Designing a minibinder against a STAS/SEC14 domain protein

The target is a STAS/SEC14 domain-containing protein from Gammaproteobacteria, and the chain used here may be a single domain of it.

Target sequence: MLTVEQRDECVTVSVMGELMLDDFREFESVVVSELEEHERVDVLMDLSNMTGFSIDAAWEDLKFSREHDKDFRRIAVITSDQWISWLVWLNGAFSGAQVQTFPEREDAEHWLATAK

The binder is a 74-residue miniprotein with this starting sequence: MSEEEKKRIKEIVEIIKKSLKIIEEEAKDIDDALYALLYFNFIAKKNLSPKEMEAVDEEFKKESRRVLERVEKQ

The two are predicted to dock like this:
Amino acid sequence: MLTVEQRDECVTVSVMGELMLDDFREFESVVVSELEEHERVDVLMDLSNMTGFSIDAAWEDLKFSREHDKDFRRIAVITSDQWISWLVWLNGAFSGAQVQTFPEREDAEHWLATAK
Amino acid sequence: MSEEEKKRIKEIVEIIKKSLKIIEEEAKDIDDALYALLYFNFIAKKNLSPKEMEAVDEEFKKESRRVLERVEKQ
Repeated sequence: MLTVEQRDECVTVSVMGELMLDDFREFESVVVSELEEHERVDVLMDLSNMTGFSIDAAWEDLKFSREHDKDFRRIAVITSDQWISWLVWLNGAFSGAQVQTFPEREDAEHWLATAK
Repeated sequence: MSEEEKKRIKEIVEIIKKSLKIIEEEAKDIDDALYALLYFNFIAKKNLSPKEMEAVDEEFKKESRRVLERVEKQ
């Protein structure tokens, strides 16, 4: 299950359970909508309660990052899973965004808030 | 970390290097390389313990970067 909300220039995602391709496409549509109002967006992605994801979702994530390589300012990912951290690092290779993982949500929120 | 664990990690690193070299050599374009890297990592997660994955993380990133840079220059 995925919840997405947008506030100002930030899209916040929280995942409970398994992240599927359809869930990721919902996130994509919110980002595209936010980009109609703003040149770049921030993302807070809380994966701390995610139990897994499909390879289709991971592939879509990489394609989306490449398609929007200049559209993100900062992407904060809450996780302690090394495979997720590697995927986040890989996505950062195609993006002009600052991408960082955090073990705790409060640290991620603080990092996003200290940049304009 | 025990000497046995260190030996195991070195063996995994050598497997990673050999595997990623094959991806570098066989990929036709950047999309092939990306999907192959993603798939290899997905398999690694299923076959490596969390501790083993953590221990090889930096080498994994290093070799992945080399593959992507080489394929992009083709």

The site is mostly helical and rich in aromatic side chains. One stretch of the target supplies Ile55, Ala58, Trp59, Leu62 and Arg66, and another supplies Gln82, Trp83, Trp86, Leu87, Trp89, Leu90 and Phe94. The binder lays its second helix across both stretches and its third along the target's Trp83, Trp86 and Trp89.

All structures and effects described here come from computational prediction, and none is confirmed by experiment. Each step makes one or more substitutions in the reference, the best design up to that point, and is compared with it.

Step 1. K45P is predicted to leave binding about the same. The binder's Lys45, in helix 2, rests against the target's Trp83, whereas proline makes no consistent contact. Small gains appear elsewhere, including binder Leu68 reaching target Phe94. The lysine's packing seems dispensable in this design, but the swap offers no advantage, and the starting design remains the reference.

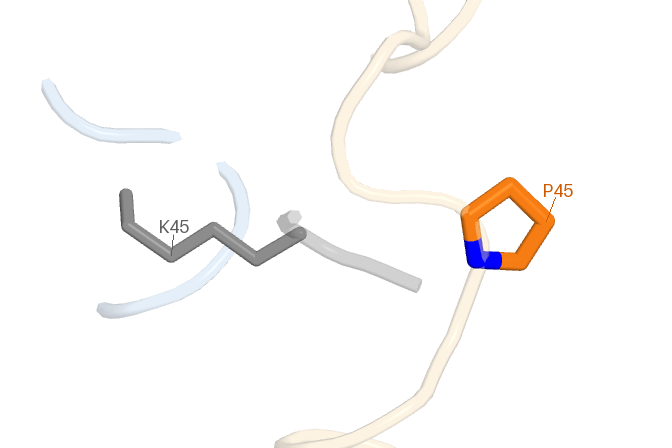
K45P, with the old binder laid onto the new pose, the old side chain in gray and the new in orange; target residues, blue in the close-ups, are too distant to appear here. Here and below, any dashes link polar atoms that lie close in one sampled model; the text goes by what most predictions agree on, which may be fewer bonds.

Step 2. L34V/K45A is predicted to impair binding. Leu34, in the binder's helix 2, nestles among the target's Trp59, Arg66, Leu90 and Phe94, and the variant cannot be placed reliably on the target. Since position 45 tolerates proline, suspicion falls on the shorter valine failing to fill that space, although neither substitution is tested alone. The pair is discarded.

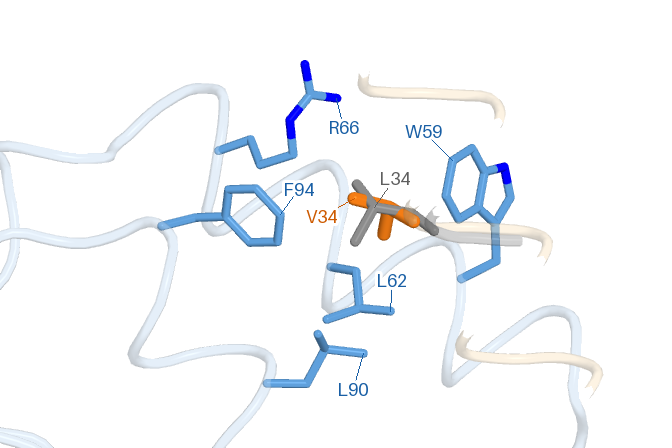
L34V shown with the target's Trp59, Leu62, Arg66, Leu90 and Phe94.

Step 3. With L34K/L37V, predicted binding is severely impaired. There is no trustworthy bound structure, so only the old contacts can guide us. Lysine would bring a positive charge into the largely nonpolar surroundings of binder Leu34, next to the target's positive Arg66. Valine also shortens binder Leu37, which leans on target Trp86 from the same helix. Either could contribute, and both are dropped.

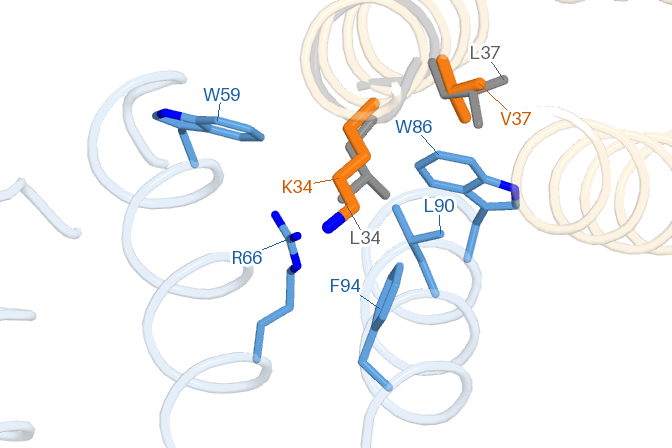
L34K/L37V laid onto the earlier design's pose, beside the target's Trp59, Arg66, Trp86, Leu90 and Phe94.

Step 4. L38M is predicted to impair binding. The binder's Leu38 sits in helix 2 against a hydrophobic patch formed by the target's Ile55, Ala58, Trp59 and Leu62. Methionine is hydrophobic too, yet it leaves the binder's placement uncertain. The patch may suit leucine's forked end better than a longer, flexible chain, and leucine stays.

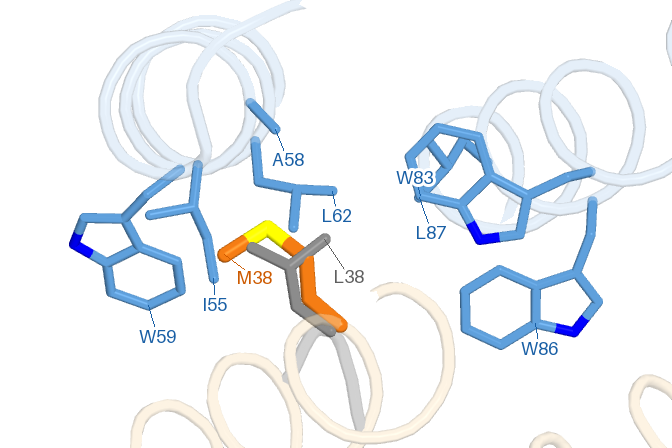
L38M among the target's Ile55, Ala58, Trp59, Leu62, Trp83, Trp86 and Leu87.

Step 5. At the same position, L38E is predicted to impair binding sharply. Again no dependable pose emerges. Burying a carboxylate means stripping away its water, and the target residues around binder Leu38 offer no positive charge in return. That cost would explain why glutamate fares worse than methionine. The reference is unchanged.

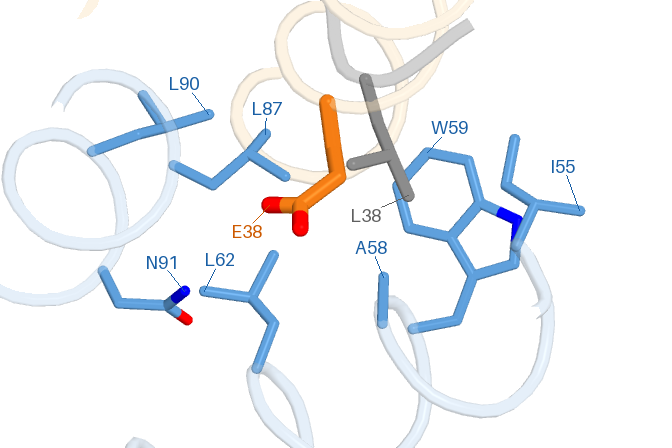
L38E with the target's Ile55, Ala58, Trp59, Leu62, Leu87, Leu90 and Asn91.

Step 6. I30P/S64V has little predicted effect on binding. Ile30, in the binder's helix 2, only grazes target Arg66, and proline has no lasting contact. In helix 3, valine lies against target Trp89 just as Ser64 does. Both positions appear permissive, though opposing effects could be cancelling. Neither substitution is kept.

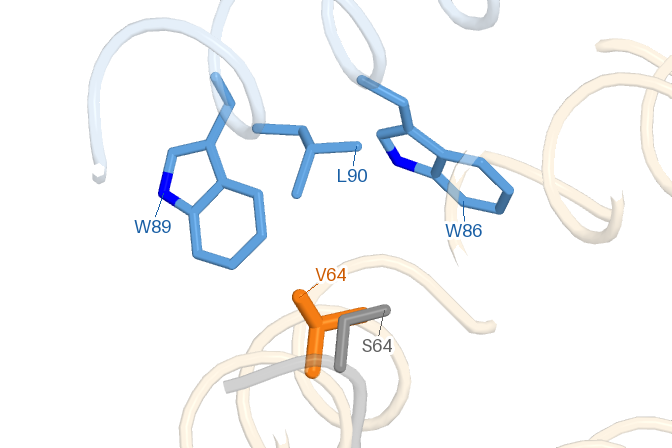
S64V next to the target's Trp86, Trp89 and Leu90.

Step 7. F42Q leaves predicted binding essentially level. The binder's Phe42, in helix 2, touches the target's Ile55 and Trp83, while glutamine turns to the loop residue Phe53. Meanwhile binder Leu38 picks up target Trp86, and binder Asn41 stops packing against Trp83. A fairly long polar side chain can apparently stand in for the ring here, but the reference keeps phenylalanine.

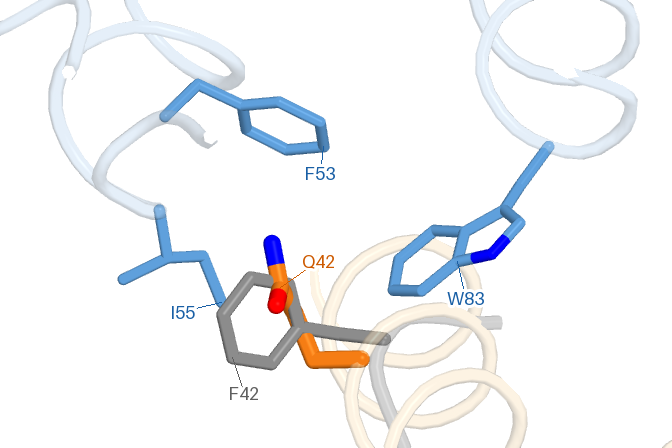
F42Q near the target's Phe53, Ile55 and Trp83.

Step 8. N41Q is predicted to improve binding. Asn41, in the binder's helix 2, hydrogen bonds with target Trp83 and packs against both Trp83 and Trp86. Glutamine, one carbon longer, settles mainly against Trp86. Helix 3 also engages that tryptophan more fully, with binder Met53 and Val56 packing on it and Asp57 forming a hydrogen bond. The benefit may therefore come from a better seating of both helices. This variant becomes the reference.

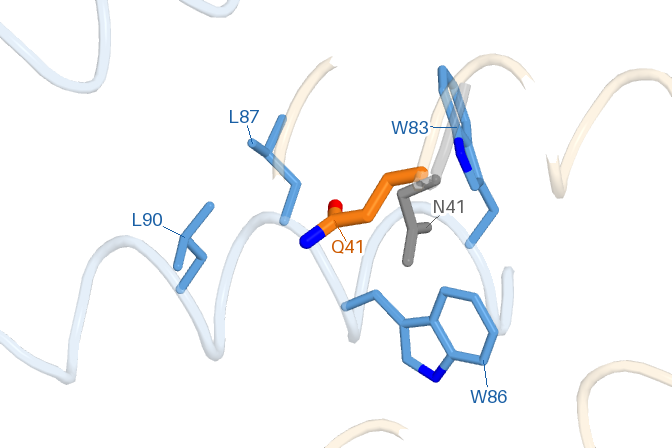
N41Q with the target's Trp83, Trp86, Leu87 and Leu90.

Step 9. I30E is predicted to make no appreciable difference to binding. In the new reference, binder Ile30 touches target Phe94. Glutamate exchanges that contact for a salt bridge with target Arg66, which already pairs with binder Asp31. Salt bridges near solvent often add little, and this one may merely offset the lost packing. Isoleucine is retained.

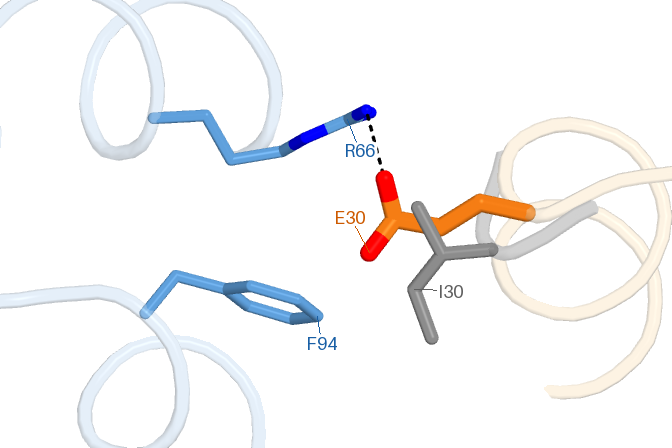
I30E beside the target's Arg66 and Phe94.

Step 10. F42A is predicted to impair binding heavily. Binder Phe42 now covers the target's Phe53, Ser54, Ile55 and Ala58, whereas alanine scarcely reaches Ile55 and Trp83. A new salt bridge between binder Lys45 and target Asp81 does not make up the difference. Taken with the tolerated glutamine, this suggests that position 42 needs reach and bulk, so alanine is set aside.

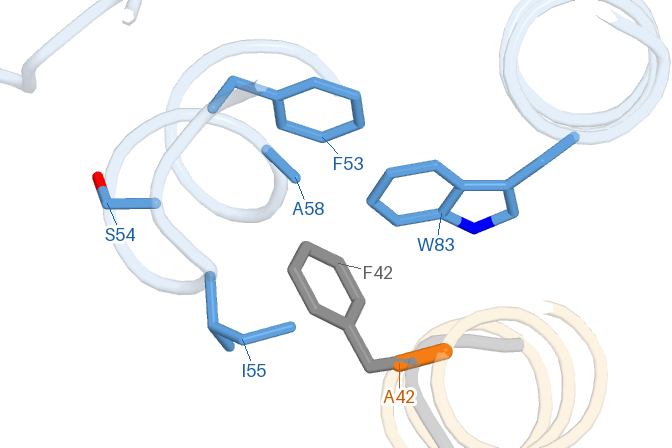
F42A with the target's Phe53, Ser54, Ile55, Ala58 and Trp83.

Step 11. For V56K, the prediction is greatly impaired binding. Val56, in the binder's helix 3, is part of the group packed around target Trp86, and with lysine there the complex has no well-defined arrangement. A long, charged side chain plausibly crowds this spot or disturbs the binder's own helix packing. Valine stays.

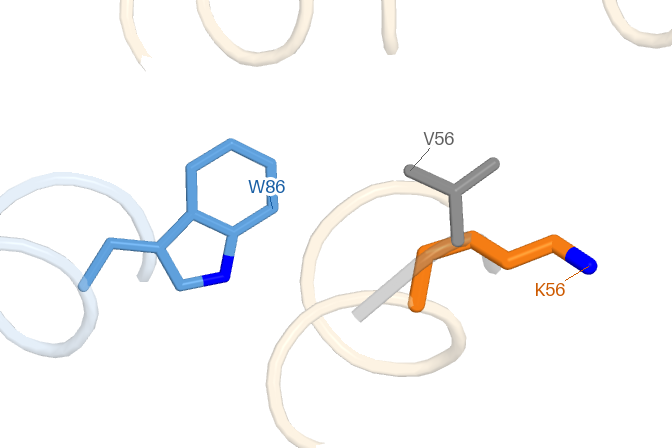
V56K laid onto the earlier design's pose, next to the target's Trp86.

Step 12. M53I/K61L is predicted to improve binding. Both positions lie in the binder's helix 3. Isoleucine preserves methionine's contacts with the target's Gln82, Trp83 and Trp86, and leucine extends the lysine's contact with Trp89 to include Trp86. Binder Leu68 also reaches Trp89, and binder Lys45 pairs with target Asp81. Branched nonpolar side chains may cover the tryptophan rings more snugly, but the gain cannot be assigned to either substitution. Both enter the reference.

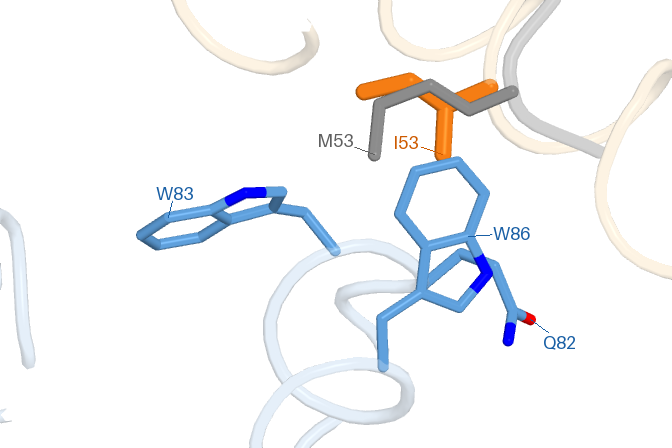
M53I against the target's Gln82, Trp83 and Trp86.

Step 13. Q41M is predicted to improve binding substantially. In the current reference, binder Gln41 packs against the target's Trp86 and Leu87 and hydrogen bonds to their backbone. Methionine gives up those bonds, keeps a backbone hydrogen bond with Trp83, and packs against Trp86 and Leu90. The progression from asparagine through glutamine to methionine suggests that this spot rewards length and nonpolar surface more than a hydrogen-bonding amide. Met41 is carried forward in the new reference.

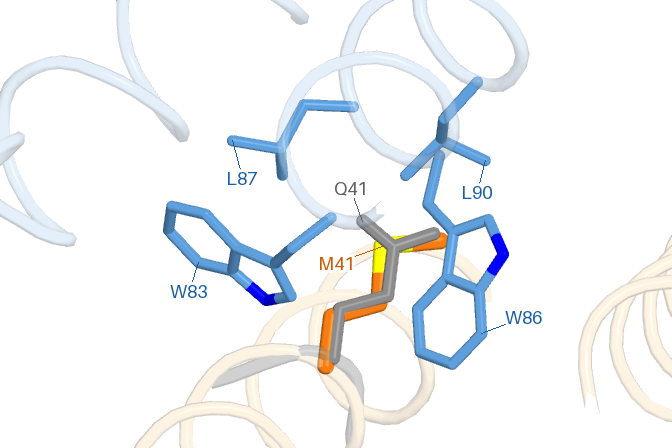
Q41M among the target's Trp83, Trp86, Leu87 and Leu90.

Step 14. I53A is predicted to impair binding by a wide margin. Alanine still touches the target's Gln82 and Trp86 but loses isoleucine's contact with Trp83. Binder Met41 also loses its backbone hydrogen bond with Trp83, and binder Glu54 leaves Gln82. A bulky side chain at position 53, as methionine and isoleucine both provide, probably steadies this end of the interface. Ile53 is kept.

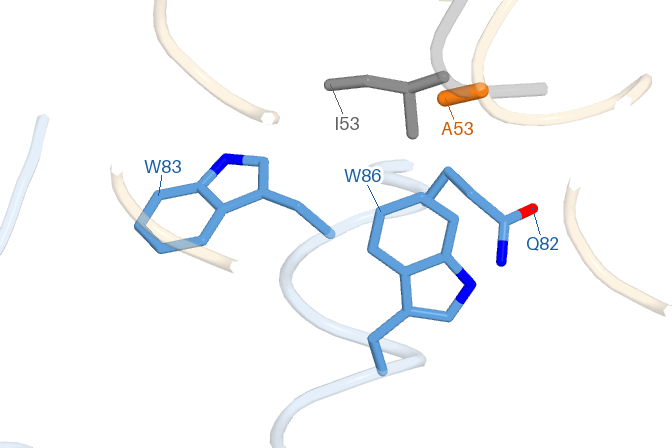
I53A with the target's Gln82, Trp83 and Trp86.

Step 15. Predicted binding is impaired by L38V. Valine holds on to target Ile55 but falls short of Ala58, Trp59 and Leu62, although binder Leu34 now reaches Leu62. With methionine and glutamate also unfavorable, the patch seems to select for leucine's size and shape as well as its hydrophobicity. The reference stands.

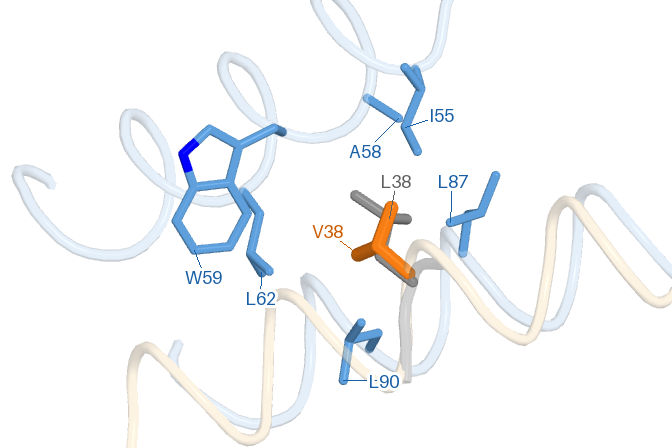
L38V with the target's Ile55, Ala58, Trp59, Leu62, Leu87 and Leu90.

Step 16. F42S is predicted to impair binding strongly. Binder Phe42 spans the target's Phe53, Ser54, Ile55, Ala58 and Trp83, while serine only brushes Trp83. Binder Leu38 loses Ile55 too, and new contacts from binder Asp31 and Tyr39 do not compensate. Like alanine, serine is probably too short for the space, and it is not adopted.

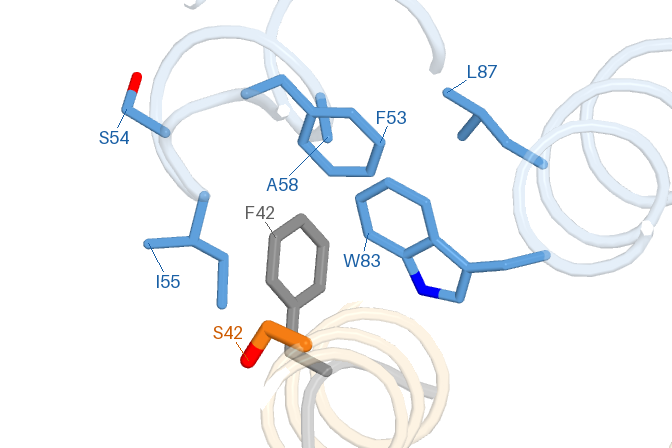
F42S with the target's Phe53, Ser54, Ile55, Ala58, Trp83 and Leu87.

The best design overall is the one from step 13, which differs from the start by N41M/M53I/K61L. It has a confidently modelled interface and is predicted to bind far better than the starting design.

Final sequence: MSEEEKKRIKEIVEIIKKSLKIIEEEAKDIDDALYALLYFMFIAKKNLSPKEIEAVDEEFLKESRRVLERVEKQ

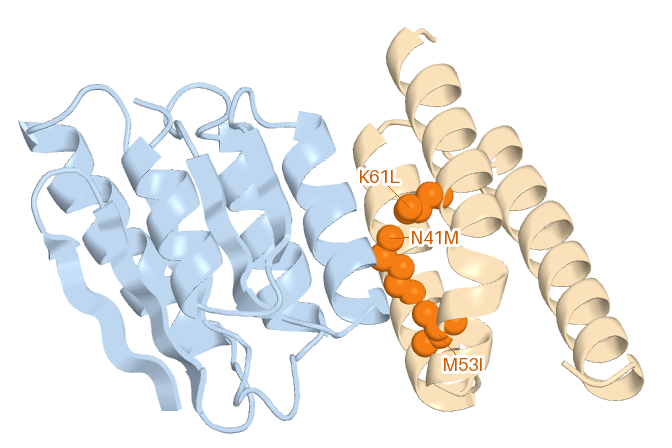
The final complex, with the target in pale blue, the binder in pale orange and the side chains that differ from the start as orange spheres.

For this target, the predictions favor well-fitted hydrophobic side chains on both binder helices. On helix 2, they favor leucine at 38 for the target's Ile55, Ala58, Trp59 and Leu62, and methionine at 41 for Trp86 and Leu90. Position 42 needs a side chain that reaches the loop around target Phe53. Phenylalanine does so, and glutamine is tolerated in the starting design. Leucine at 34, between the target's Trp59 and Phe94, looks worth keeping, though it is only ever changed alongside another residue.

On helix 3, the favored design surrounds target Trp86 with Ile53, Val56, Phe60 and Leu61, with the evidence for Leu61 coming from a paired substitution. The binder's Asp31 and Lys45 form salt bridges with the target's Arg66 and Asp81, but gaining such a bridge is not enough to improve predicted binding, and positions 30, 45 and 64 appear to allow some variety. The predictions argue against very small residues at 42 and 53, against glutamate at 38 or lysine at 56, and against assuming that another hydrophobic residue can replace Leu38.